# Refining a helical minibinder against a Saezia sanguinis protein

The starting design was a 65-residue minibinder whose two helices lay against the target, a DUF6869 domain-containing protein from Saezia sanguinis.

Target sequence: MLLISGIDPSNIGPSEISRIAKAWIERYEKINLDDEKPMILPADTNPWGDAAMFDLVNYFPGKAFLVIDEVLLQTDHEAVLCNLAAGPLESLLAKYGEAVMPQIEYRAKNSGKFRGLFSWMYQVTSDELWEQIVALVNIDR

Starting binder: MKKEIIKDLMEKIKEEQSRIFKQLEKGKKKKNSVGPEGYKRYKIRILIKIRIIKIYKQIIKEYLK

The two are predicted to dock like this:
Amino acid sequence: MLLISGIDPSNIGPSEISRIAKAWIERYEKINLDDEKPMILPADTNPWGDAAMFDLVNYFPGKAFLVIDEVLLQTDHEAVLCNLAAGPLESLLAKYGEAVMPQIEYRAKNSGKFRGLFSWMYQVTSDELWEQIVALVNIDR
Amino acid sequence: MKKEIIKDLMEKIKEEQSRIFKQLEKGKKKKNSVGPEGYKRYKIRILIKIRIIKIYKQIIKEYLK
């Protein structure tokens, strides 16, 4: 199997997860959401972190969650986190649905920071599954 | 292998474009019904999706050409 990021699929350990998380943070920390025109990046910027996360979402969703964990551990930067939520986390839900609910449930019960990511997401699931997610991540319950 | 990845990325682009259209339609109502922070978040979510589409196109161009 060939990953578009060039990552060796037989060797995705803590070192690679950290490398992907760092690439994600470095790419998105340049954005200030309070600017008048946020999200403007040059078209020729290197998208390796995005390519790596695309590979993990498509082929190694458990590893994608590990990268999400590492990013949450390393930064509070809102632009980094909102792109993490609306990109890879939303894609995991859209692609896998119920199959990733154990991963979401575990993290939502143990991390308010993880629960906060859902504030940036669109509903990409059935109404039934989305009701479960809303109940799970709703802190006022 | 490359052809399948390009097809998958093209499908992702279409999915994100569809979500943008849905959100723009809802946004005609939201400008007057949410607070300034809610409307700011709405706009940011749309901008993220536009950038994701640009990123997918860049990945096709640079890695799968």

Binder helix 2 made most of the contacts, running from the target's W120 past a hydrophobic patch around M39 to P47 and A51. Helix 1 added contacts with the target's I4, F54 and Y122. All structures and outcomes here were computed, and none was tested experimentally. Replacements always refer to the binder, and each mutant was built on, and compared with, the best design so far.

## 1. Q23M+Y56K

The calculation disfavored this pair. The binder's Q23 had rested against target Y122, and its Y56 against target F54. Lysine cannot offer F54 an aromatic face, which may have mattered, but the mutant could not be placed reliably enough to show new contacts.

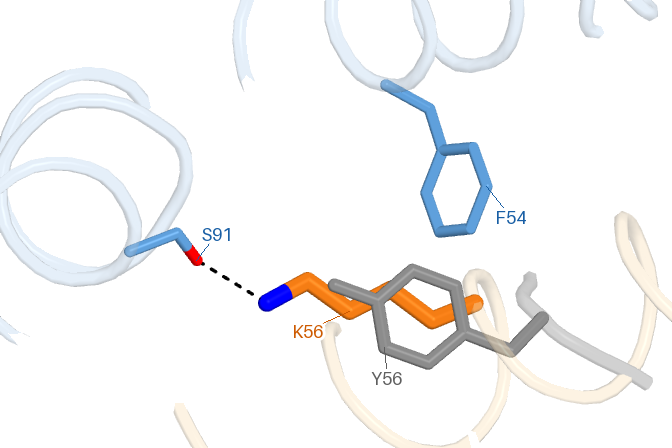
Y56K near target F54 and S91, with the old side chain gray, the new one orange and target residues blue. Here and below, any dashes link polar atoms that lie close in one sampled model; the text follows the consensus of the predictions, so the two can differ.

## 2. R41M+K49N

The modelled interaction got weaker. Binder R41 had hydrogen-bonded to target S119 and lain against W120, while binder K49 had reached the target's A86 backbone and E90 carboxylate. The new pose was uncertain, but methionine lacks arginine's hydrogen-bond donors, and asparagine is too short and uncharged to imitate lysine.

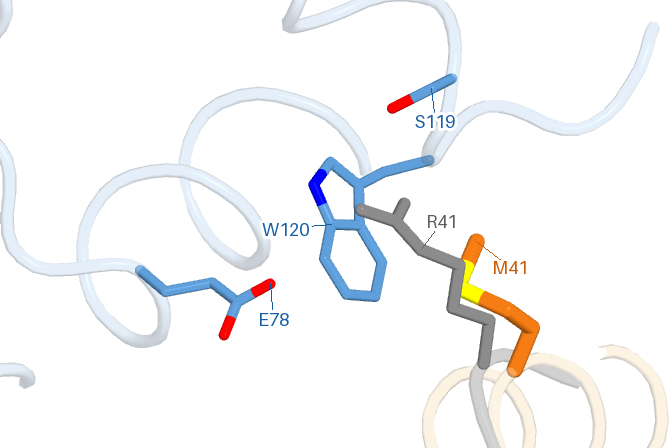
R41M beside target E78, S119 and W120.

## 3. R41P+R45K

This mutant came out behind in the prediction. Both arginines had touched target W120, with R45 also meeting Y122. No dependable pose emerged. Lysine is a mild change, whereas proline removes the hydrogen bond to target S119 and tends to distort helices, making it the likelier culprit.

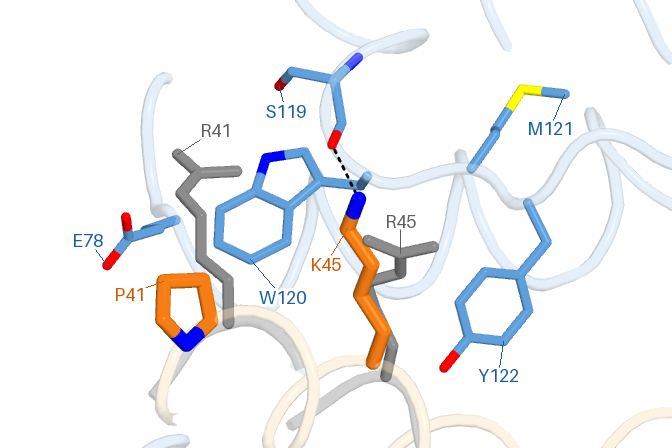
R41P+R45K near target S119, W120, M121 and Y122.

## 4. R41I+I59V

These replacements were expected to hurt badly. Isoleucine could not supply R41's hydrogen bond to target S119, and valine shortened a side chain that had touched target P47 and A51. Without a trustworthy pose, their effects could not be separated.

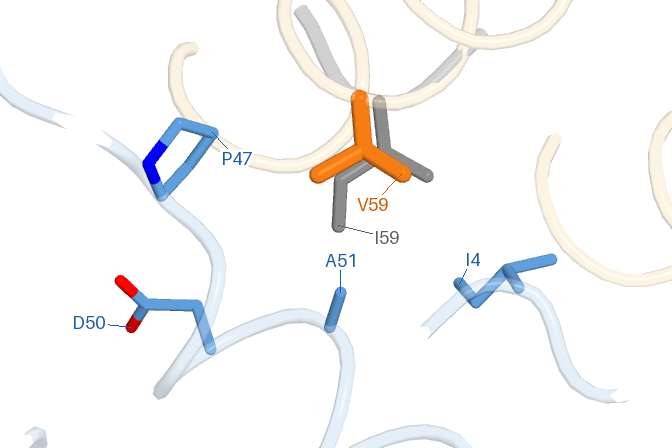
I59V among target I4, P47, D50 and A51.

## 5. D8S+E16N

The prediction was essentially unchanged, and neither replacement was kept. Binder D8 had no steady partner, and serine only grazed target F54. Asparagine removed the like-charge pairing of binder E16 with target E90, and binder R19 formed a salt bridge to E90. Binder Q58 lost its hydrogen bond to the target's A43 backbone, perhaps offsetting that gain.

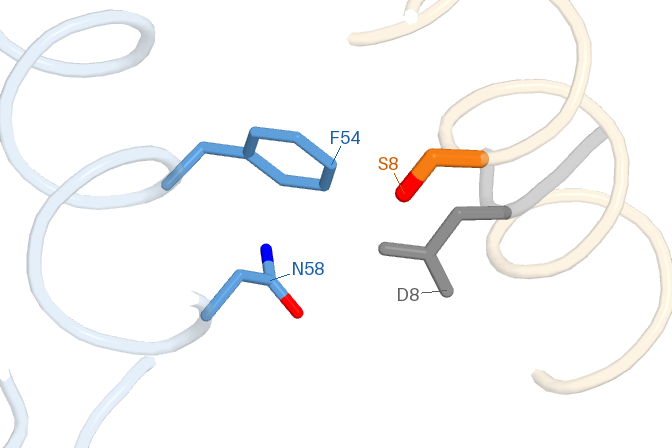
D8S near target F54 and N58.

## 6. R51L+I59L

The modelled interaction got stronger, making this the best design so far. Binder R51 had lain among target Y28, I31, M39 and L41, hydrogen-bonding to N83 and the M39 backbone. Leucine gave up those bonds but still touched Y28, M39 and L41, plausibly sparing the cost of burying a charge in a greasy pocket. At binder position 59, leucine kept target A51 and traded P47 for I4. Either replacement could have supplied the benefit.

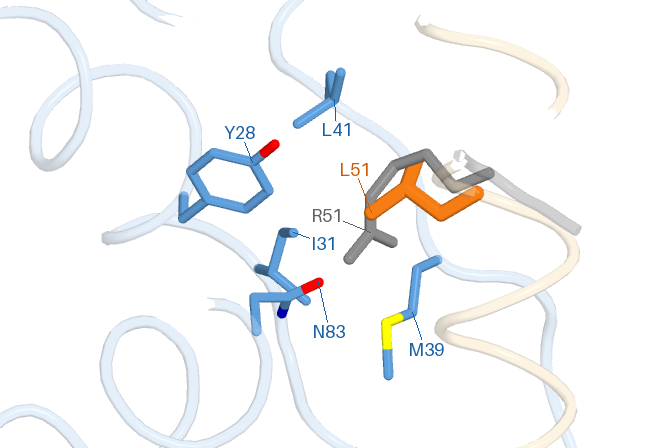
R51L among target Y28, I31, M39, L41 and N83.

## 7. R45L+I48Y

The calculation strongly disfavored this mutant. Leucine at binder position 45 stayed against target W120 and Y122 and added M121, but lost arginine's hydrogen bond to the S119 backbone. Tyrosine at 48 kept target M39, N83 and A86 but lost C82, while binder L51 slipped away from target Y28. The larger ring may have disturbed the neighboring packing.

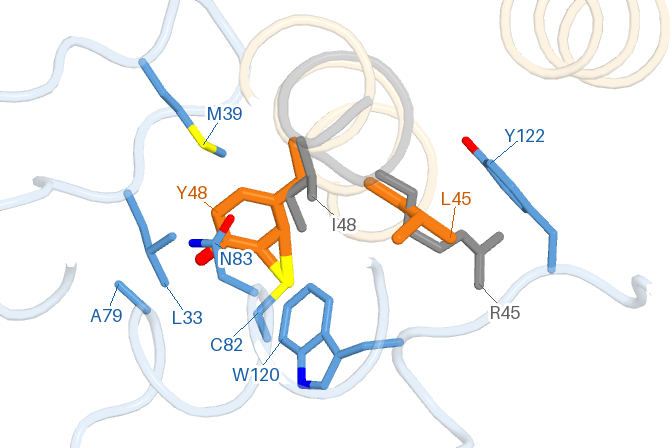
R45L+I48Y near target M39, C82, N83, W120 and Y122.

## 8. K40A+I55Y

This pair fell far behind in the prediction. Binder K40 had touched target D35, and binder I55 had nestled against target Y28, L41 and D50. Tyrosine may have been too bulky for that space, although the pose was too uncertain to confirm crowding.

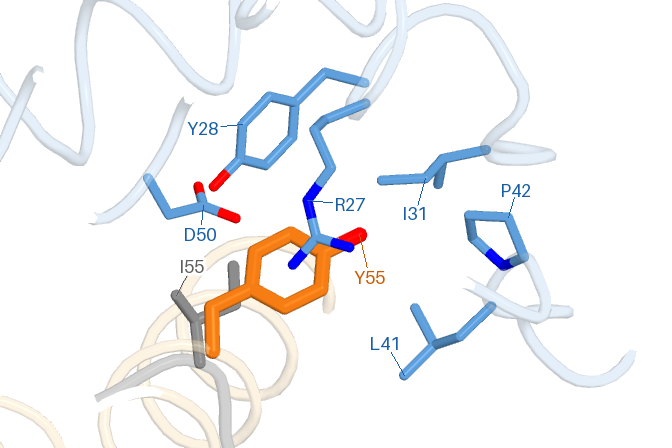
I55Y near target Y28, L41 and D50.

## 9. L9F+L51W

Together, these larger side chains were expected to hurt. Phenylalanine at binder position 9 kept target F54 and added I4. Tryptophan at 51 reached target I31 and N83 and hydrogen-bonded to the M39 backbone, but abandoned Y28 and L41. Those nonpolar contacts may have been worth more than the new bond.

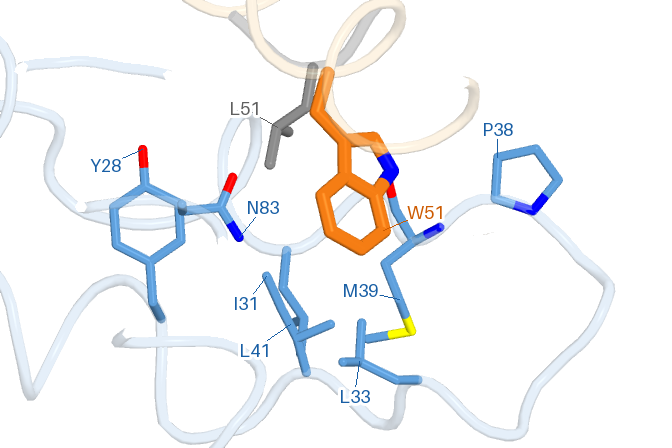
L51W among target Y28, I31, M39, L41 and N83.

## 10. E16L+Y63R

The modelled interaction weakened. Leucine removed binder E16's like-charge pairing with target E90 but found no partner. Arginine at 63 still touched target I4, yet lost tyrosine's hydrogen bonds to the I4 and S5 backbone. Binder K49 also lost its contacts with target A86 and Y122. A charged group may suit the nonpolar I4 less well than a ring does.

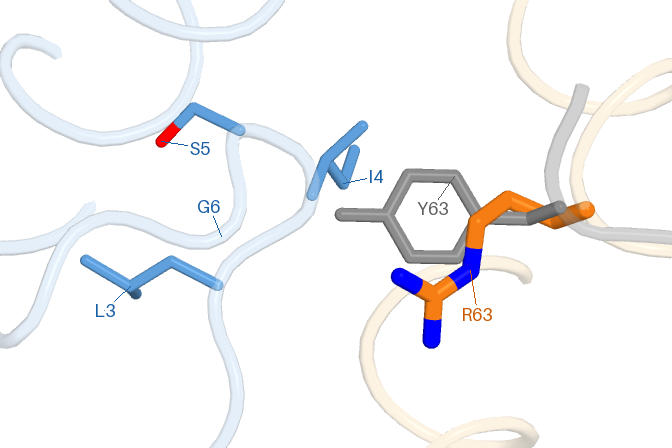
Y63R beside target L3, I4, S5 and G6.

## 11. E4L+L9K

The calculation found little difference, and the pair was not carried forward. Binder position 4 had no steady contact before or after. Lysine at 9 left target F54, touched I4 and hydrogen-bonded to Y59 and the L2 backbone. Binder K12 settled against target F54, suggesting that helix 1 had more than one comparable arrangement.

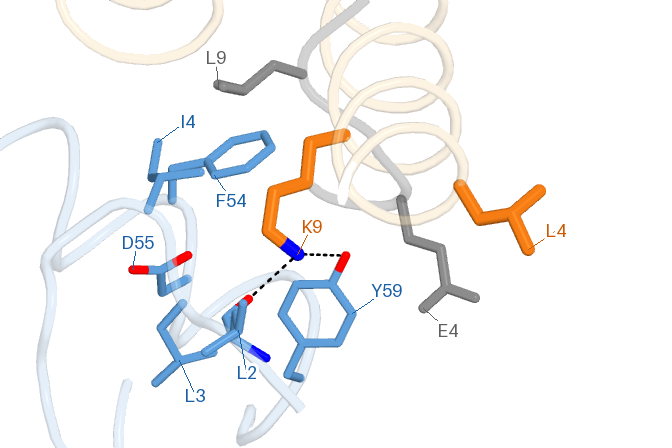
E4L+L9K near target L2, I4, F54 and Y59, with the old binder laid onto the new pose.

## 12. R41P+L51I

This combination was heavily disfavored by the calculation. Proline lost the hydrogen bond to target S119 and only brushed W120. Isoleucine at binder position 51 kept target M39 and L41 but missed Y28, possibly because it branches closer to the backbone than leucine. Binder K43 also lost its salt bridges to target D35 and E36.

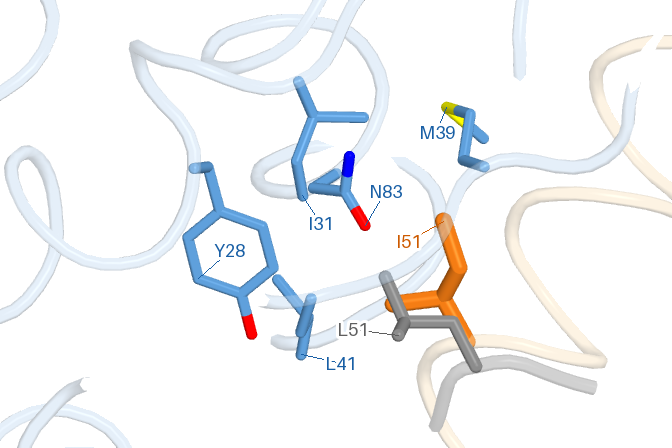
L51I near target Y28, M39 and L41.

## 13. R41E+I48F

The mutant came out behind in the prediction. Glutamate still touched target W120 but lost the bond to S119, and brought negative charge toward an acidic region. Phenylalanine at binder position 48 gained target L33 and A79 while losing A86. That broader contact did not rescue the pair.

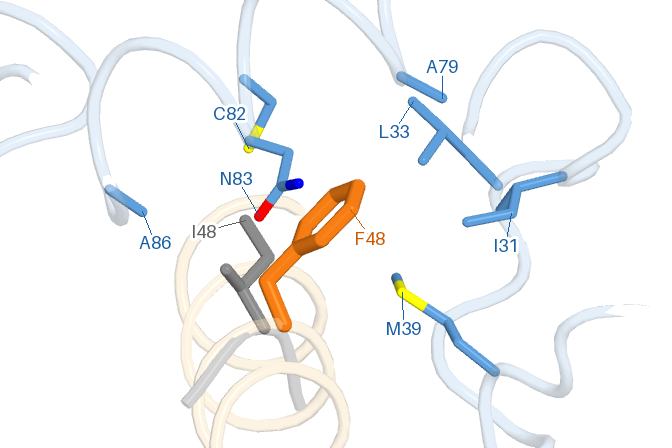
I48F among target L33, M39, A79, C82, N83 and A86.

## 14. K28E+R45K

The calculation favored this pair, and both replacements entered the best design so far. Binder position 28 had no steady target contact in either form. Lysine at 45 stayed against target W120 and Y122, with its backbone hydrogen-bond partner now M121 instead of S119. This small shift did not clearly explain the gain, but it suggested that proline had been the problem in mutant 3.

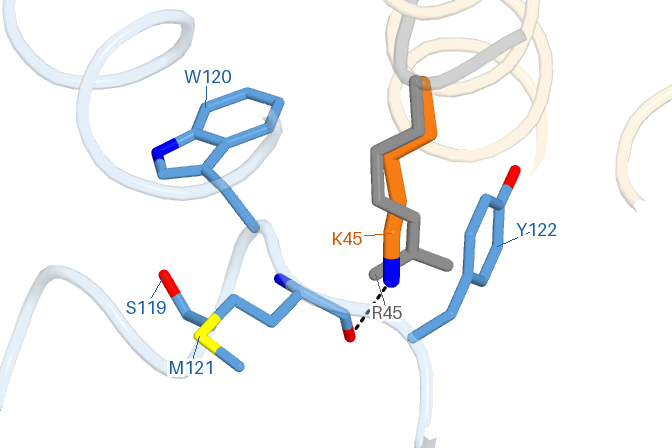
R45K beside target S119, W120, M121 and Y122.

## 15. K12T+K43R

The predicted interaction became weaker. Threonine sat against target F54, which binder K12 had only skimmed. Arginine at 43 kept the salt bridge to target D35 but lost the one to E36, and binder K45's hydrogen bond moved from target M121 back to S119. Keeping the charge had not kept the same partners.

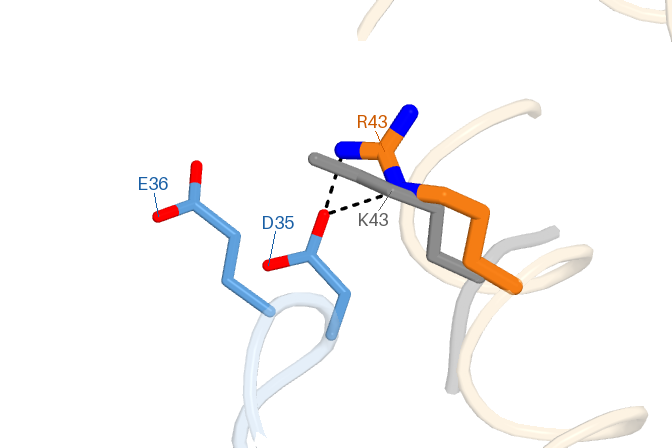
K43R beside target D35 and E36.

## 16. I44K+Y63F

This mutant came out ahead in the prediction, and both replacements were kept. Binder I44 had touched target L33, D35 and W120. Lysine retained L33 and W120 and formed salt bridges to D34 and E78, so its hydrocarbon stem and charged tip both found suitable partners. Phenylalanine at 63 kept target I4 but lost A51. The salt bridges were a plausible source of the gain, though neither replacement was tried alone.

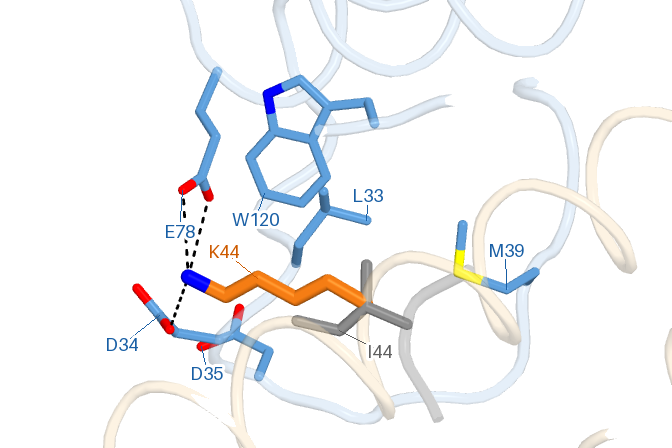
I44K among target L33, D34, E78 and W120.

## What the predictions favor

The best design overall carried K28E+I44K+R45K+R51L+I59L+Y63F. It came out far ahead of the start in the prediction, with a confidently modelled interface.

Final binder: MKKEIIKDLMEKIKEEQSRIFKQLEKGEKKKNSVGPEGYKRYKKKILIKILIIKIYKQLIKEFLK

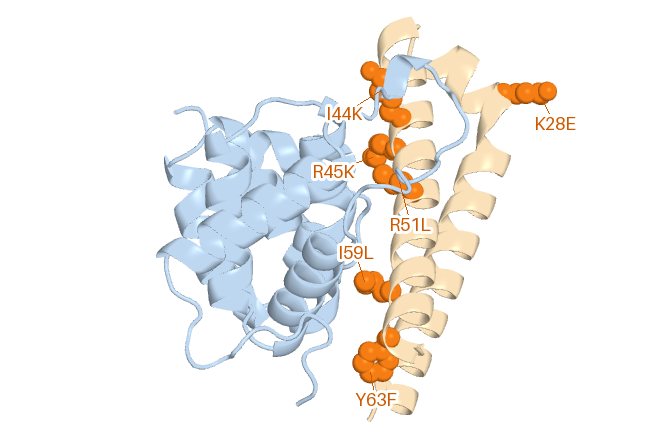
The final complex, with the target pale blue, the binder pale orange and side chains differing from the start as orange spheres.

Because replacements came in pairs, the preferences at single positions are inferences. The predictions favor an aliphatic core on binder helix 2: I48 against target C82 and N83, L51 in the pocket of Y28, I31, M39 and L41, and I55 beside it. Every mutant placing an aromatic ring at these positions fell behind. Farther along, binder L59 and F63 provided nonpolar cover for target I4.

Around that core, the predictions favor long, positively charged binder side chains: R41, K44 and K45 around target W120, with K44 also reaching D34 and E78, K43 facing E36, and K49 facing E90. Helix 1 appeared more tolerant, and removing its like-charge pairing with target E90 brought no net gain. The changes to avoid, by these calculations, are enlarging the core residues, putting proline in helix 2, and giving up R41, whose replacement was part of a disfavored mutant every time.